# Fitting a minibinder to a Rap1a immunity protein from Aestuariivirga

This site poses a problem of mixed chemistry. Methionine, alanine, valine and proline offer nonpolar surface along the target's helices, while amide side chains and a nearby loop offer hydrogen bonds. A binder has to cover the first kind of surface without burying the second unpaired.

The target was an Aestuariivirga protein containing a Rap1a immunity protein domain: MIRTSRLLSAALFALAGLAPLPASAGTVTGQQLLSLCTANMWGKGHATEAAECMGYVIGVSDTFNCIESDHGFTWDSGRGVSQPAMVASVVQWLQNHPEALQFEAHRVVGAALQAAFPCK

The starting design was a 90-residue minibinder: DDDDDDDDDDDELEDLKEVLEEEIDKLAENASPAERPQLVALFTSLNFIDSPDAIYRFLVQMLSQEENENKKNILRRVFRAFIRKLREDQ

The two are predicted to dock like this:
Amino acid sequence: MIRTSRLLSAALFALAGLAPLPASAGTVTGQQLLSLCTANMWGKGHATEAAECMGYVIGVSDTFNCIESDHGFTWDSGRGVSQPAMVASVVQWLQNHPEALQFEAHRVVGAALQAAFPCK
Amino acid sequence: DDDDDDDDDDDELEDLKEVLEEEIDKLAENASPAERPQLVALFTSLNFIDSPDAIYRFLVQMLSQEENENKKNILRRVFRAFIRKLREDQ
């Protein structure tokens, strides 16, 4: 009697809730980055997306600072900004700039970190 | 008591995150378009935090950097929910 309910549960995978975005040729877009960073809003089990989000944001953040600009962006990397705060800044910026979802994600990270953590 | 034996740090962290996610969802129900991006960002950032102390440092850092008073009030409410839950568990 109870065996049929277990089979029904096993047939439903959380994978149906994952909507992988097609990667653009050569670069990650703001939309793709936003989707990676917000994947946990679909529920648990999004560790791969979270790692990709964090790795992307941190990787870009290491390429520029108040002395070495990237595409005209600077940010105060010496402030001791935590990794979650960097991600929060990127997500918030993308949510405020939906027109930028089609842009290269590394430019989005540049703009977001400059806006949140400006140089003095 | 048995929850303390299983995965103490992971279970407590997950409970803290769930409380914060619920508070963020409540705030989002009445959020203006200007406030909603911050709430999405806070919700997603919990995913990158691996301890209650890291939650504390994150919220303090966000509070110290925020200049908009409405956005600071949101952060204060999330921070108070965190502290309340942390004290209930201690």

However plausible, all structures and binding effects here were computed rather than measured.

## Helix 2 and the adjoining loop

The first trial changed the binder by F43Y+F48R, and the predicted outcome was a decline from the starting design. Binder F43 had lain against target N40 and M41, and F48 against target A50, C53, M54, P84 and V87. The variant could not be placed reliably. A charge in that nonpolar patch seemed a likely cost, but the two changes were not separated.

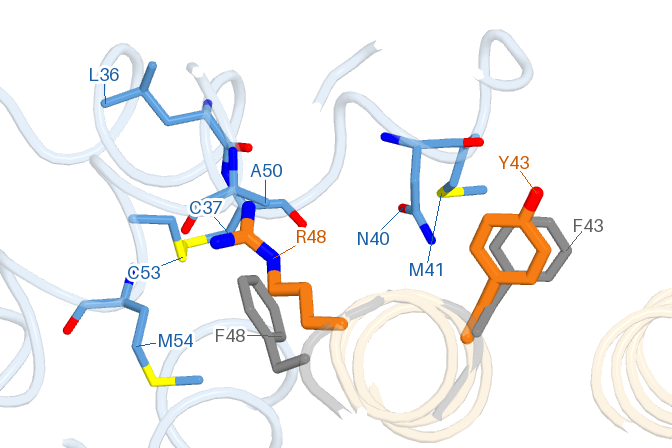
F43Y+F48R laid onto the earlier pose near target N40, M41, A50 and M54, with old side chains gray, new ones orange and target residues blue. Here and below, any dashes link polar atoms that lie close in one sampled model; the text follows the consensus of the predictions, so the two can differ.

For P37E, the model expected binding to fall. Binder P37 had rested against target Q95 and N96, and with glutamate the binding position became uncertain. Proline's compact, rigid ring may have suited this spot better than a flexible acid.

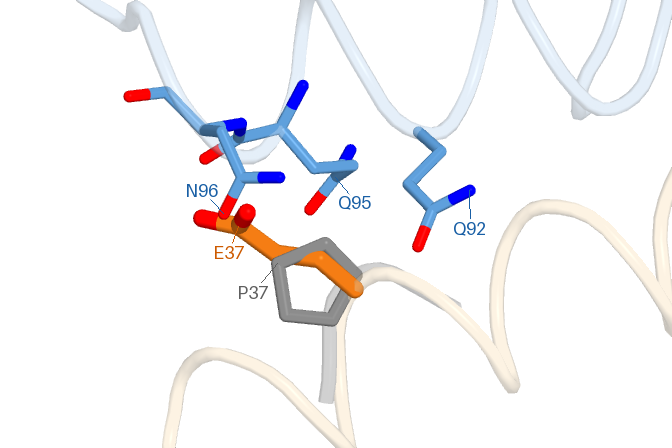
P37E laid onto the earlier pose beside target Q92, Q95 and N96.

The F48Y variant looked, in prediction, like a better binder than the starting design. Tyrosine kept the ring's nonpolar contacts and added a hydrogen bond to the backbone of target C37. Its hydroxyl probably supplied a polar anchor without sacrificing packing. F48Y was carried forward.

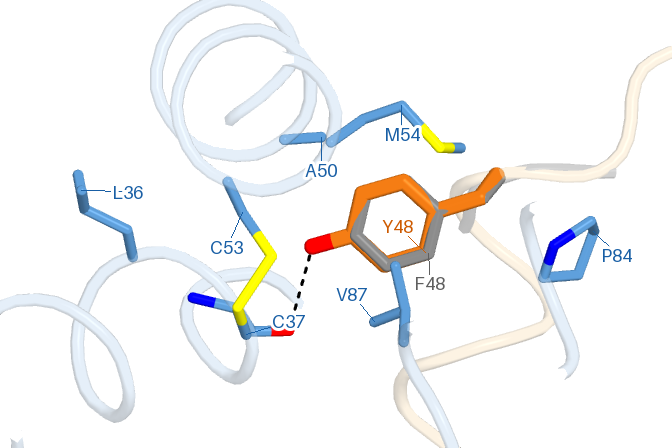
F48Y among target C37, A50, C53, M54, P84 and V87.

Next came V40K, and the predicted outcome was a steep decline from the best design so far. Binder V40 had nestled against target M41 and Q95, whereas lysine gave no dependable arrangement. Burying a charge beside methionine was a plausible penalty.

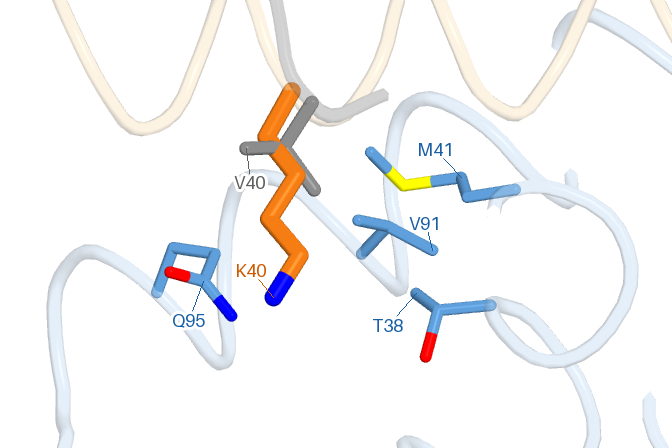
V40K near target M41, V91 and Q95.

For I49Y, the model expected binding to fall sharply. Binder I49, in the loop after helix 2, had touched target P84. The variant had no clear placement, perhaps because an aromatic ring was too bulky there.

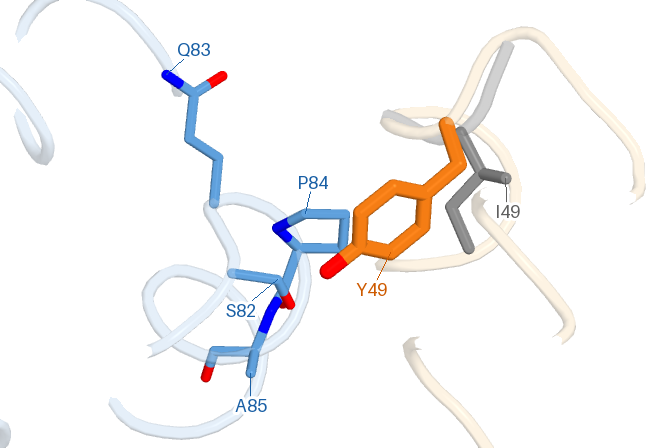
I49Y laid onto the earlier pose near target S82, P84 and A85.

## Helix 3 at the target loop, and the helix 2 face

The D25E+Q61D variant looked like a better predicted binder than the best design so far. Binder position 25 made no lasting target contact with either residue. At 61, aspartate kept glutamine's hydrogen bonds to the side chain and backbone of target S82, gave up the bond to the G80 backbone, and packed against A85. Binder S64 gained a hydrogen bond to target R79, while binder T44 lost contact with M41. The shorter side chain may have fitted the loop more closely, though it was not tested alone. Both changes were kept.

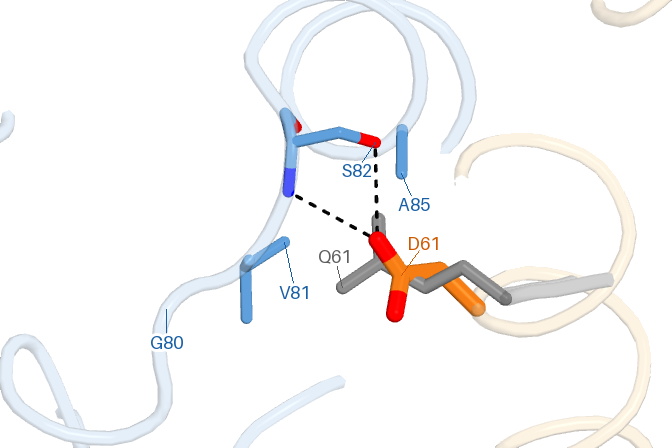
Q61D beside target G80, V81, S82 and A85.

The binder was then changed by V40I, and predicted binding stayed about the same. Isoleucine met the same target M41 and Q95, and binder T44 regained M41. Either branched nonpolar residue apparently served, and valine stayed.

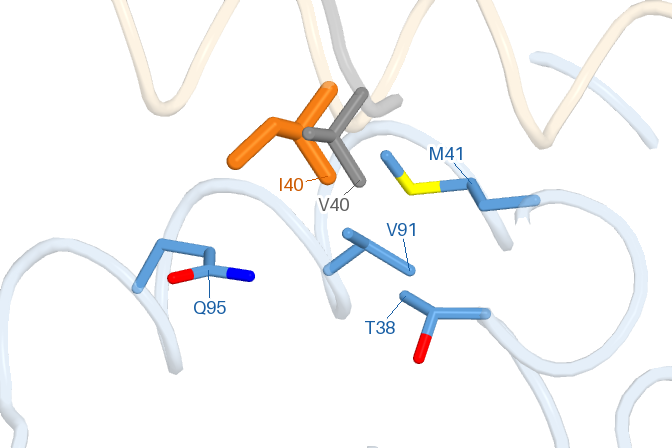
V40I near target M41, V91 and Q95.

For D61A, the model expected binding to fall. Alanine only grazed target S82 and A85, losing aspartate's hydrogen bonds. The bonds from binder S64 to target R79 and from binder Y48 to the target A50 backbone also disappeared. Gains elsewhere, including a salt bridge between binder E14 and target K44, did not compensate. This suggested that position 61 needed a polar group able to reach S82.

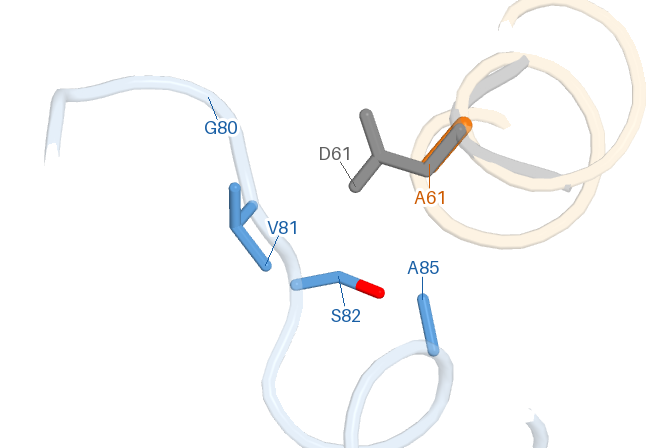
D61A beside target G80, V81, S82 and A85.

In prediction, the P37E+V40I variant looked like a far worse binder than the best design so far. The original residues had covered target M41, Q92, Q95 and N96, and the variant found no convincing position. Since V40I alone had been neutral and P37E had already hurt an earlier design, glutamate was the likelier cause.

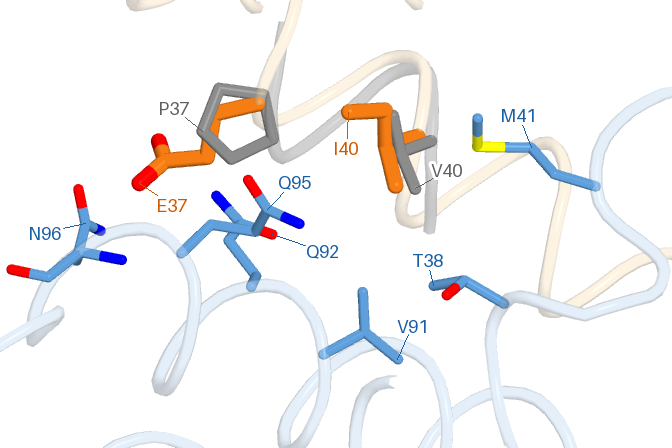
P37E+V40I near target M41, Q92, Q95 and N96.

The next change was S45F, with a large decline as the predicted outcome. Binder S45 had sat against target P84 and hydrogen-bonded to its backbone. The variant could not be positioned with confidence. Phenylalanine lacks the hydroxyl and was probably too large for so close an approach.

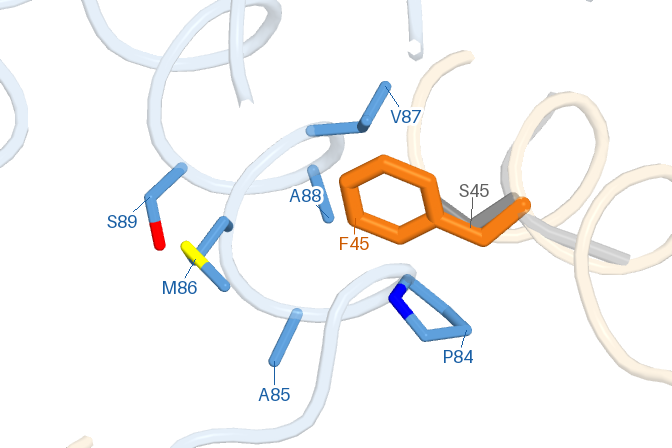
S45F laid onto the earlier pose near target P84, A85 and A88.

For D61S+M62S, the model expected binding to drop steeply. Binder D61 had bonded to target S82, and M62 had covered target A85 and A88. No reliable complex emerged. Two short serines probably sacrificed both polar reach and nonpolar cover, in unknown proportions.

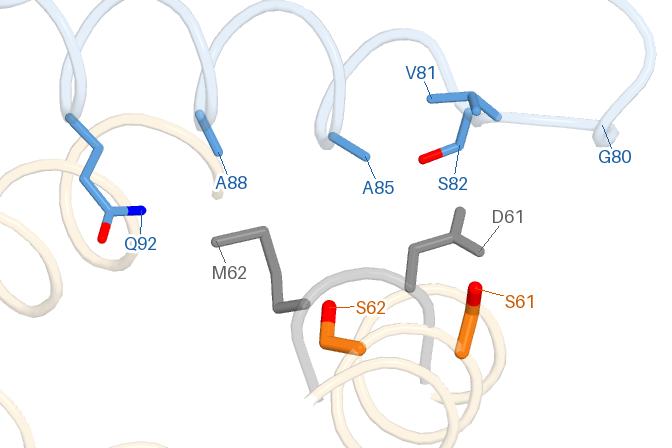
D61S+M62S near target S82, A85 and A88.

## Both ends of helix 2 and their neighbours

The Q38L variant looked like a far better binder than the best design so far, according to the model. Glutamine had by now only brushed target Q92, while leucine packed against it. Binder K71 gained a hydrogen bond to Q92, and binder T44 again met target M41. Leucine may have supported the carbon portion of Q92 while leaving its amide free for the lysine. Q38L was carried forward.

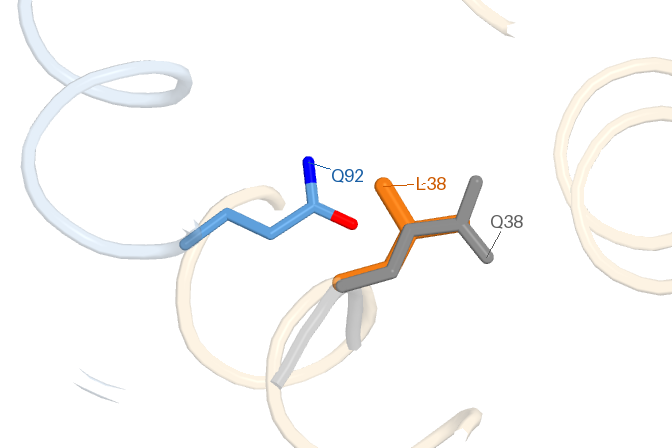
Q38L beside target Q92, with the old binder laid onto the new pose.

The binder was next changed by A41M+I49F, and the predicted outcome was a large decline. Binder A41 had fitted against target A88, V91 and Q92, and I49 against P84. The variant's placement was uncertain. Either enlargement could have crowded the interface, and the one at 49 echoed I49Y.

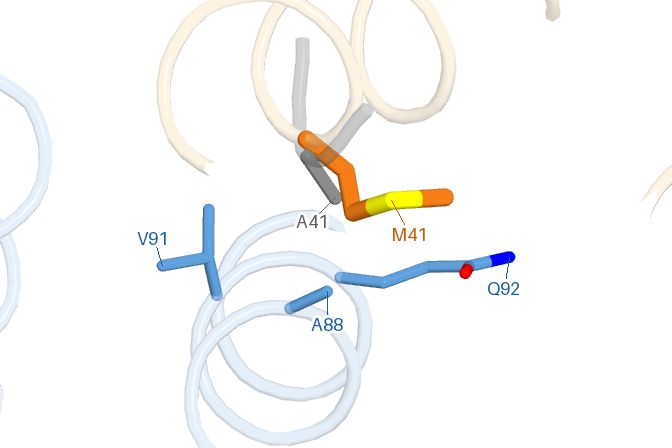
A41M near target A88, V91 and Q92.

For Y48R, the model expected binding to fall sharply. Tyrosine had covered the target patch around A50, M54 and V87, and arginine left no trustworthy arrangement. Made alone this time, the substitution supported the idea that this patch preferred an aromatic ring to a charge.

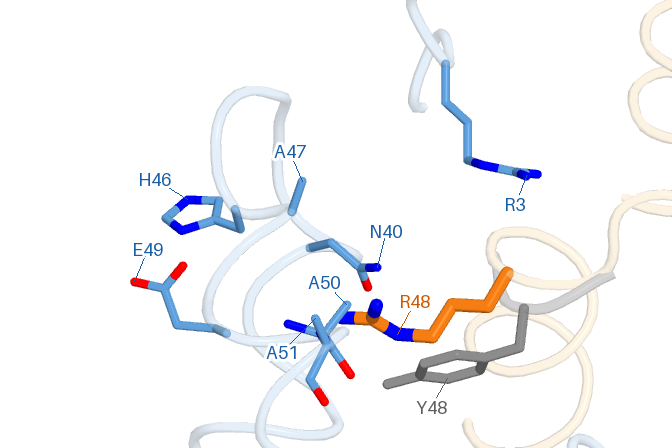
Y48R laid onto the earlier pose near target N40, E49 and A50.

The P37L+E66Y variant looked like a far worse predicted binder than the best design so far. Binder P37 had lain against target Q92, Q95 and N96, while E66 had hardly reached Q92. The variant could not be placed securely. Losing proline was again a suspect, though the tyrosine could not be excluded.

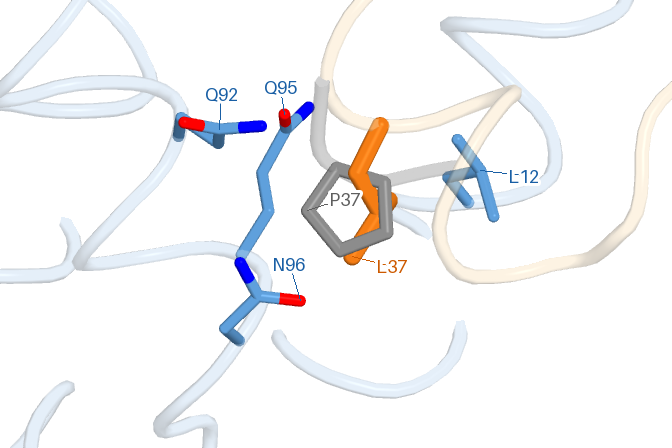
P37L near target Q92, Q95 and N96.

A trial of N47P followed, and the predicted outcome was an improvement. Proline made less contact with target N40 than asparagine had. Elsewhere, binder T44 packed against N40 and binder P37 gained a backbone hydrogen bond to target Q95, while binder S45 lost its contacts with P84. The benefit may have been indirect, with proline reshaping the end of helix 2. N47P was kept.

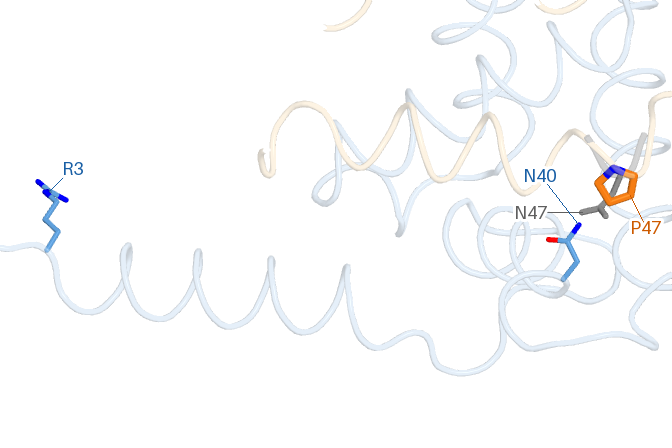
N47P near target R3 and N40.

For P37M+R57E, the model expected binding to fall steeply. Methionine retained proline's contacts with target Q95 and N96, and binder E57 packed against target S82, which arginine had only skimmed. Binder T44 traded target T38 and N40 for C37, and binder S45 regained its bond to the P84 backbone. These contacts did not explain so large a loss, and neither change was isolated.

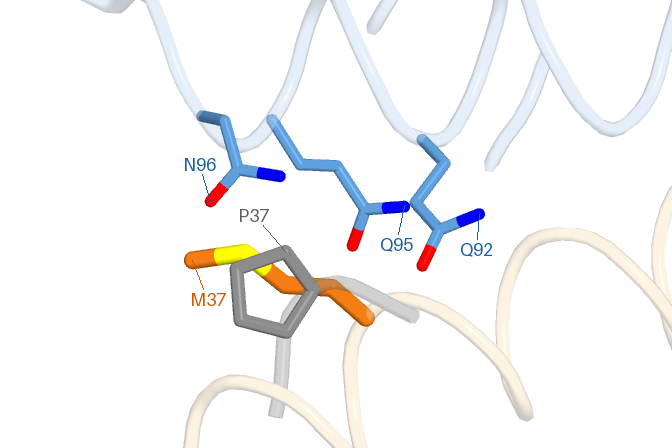
P37M near target Q92, Q95 and N96.

## The whole interface

The best design overall carried D25E+Q38L+N47P+F48Y+Q61D. It had a confidently modelled interface and was predicted to bind far better than the starting design.

Its sequence was: DDDDDDDDDDDELEDLKEVLEEEIEKLAENASPAERPLLVALFTSLPYIDSPDAIYRFLVDMLSQEENENKKNILRRVFRAFIRKLREDQ

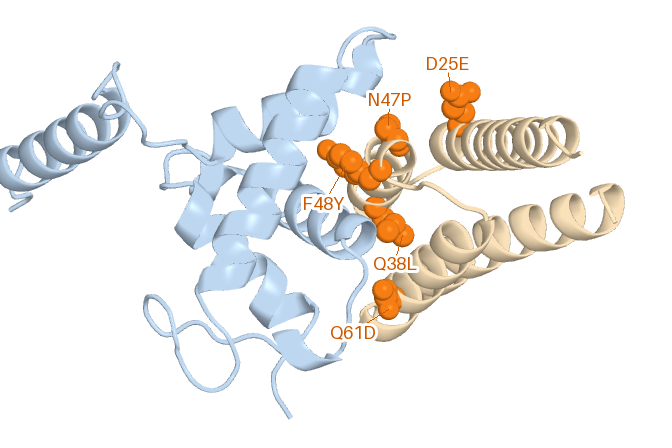
The final complex, with the target pale blue, the binder pale orange and side chains that differ from the start as orange spheres.

The predictions favored an interface carried by binder helices 2 and 3. On helix 2, they favored proline at 37 against target Q95 and N96, leucine at 38 against Q92, valine or isoleucine at 40 against M41, and proline at 47. Tyrosine at 48 covered the target's nonpolar patch and could hydrogen-bond to nearby backbone, with a partner that varied between models. On helix 3, they favored aspartate at 61 to engage target S82, beside the nonpolar F58 and M62 over target A85 and A88.

The changes to avoid, by prediction, were positive charge at binder positions 40 or 48, aromatic bulk at 45 or 49, and loss of the polar group at 61. Every variant that replaced binder P37 fared worse, although only glutamate was tested alone. Keeping position 41 small and position 62 nonpolar also looked prudent, on the weaker evidence of paired changes.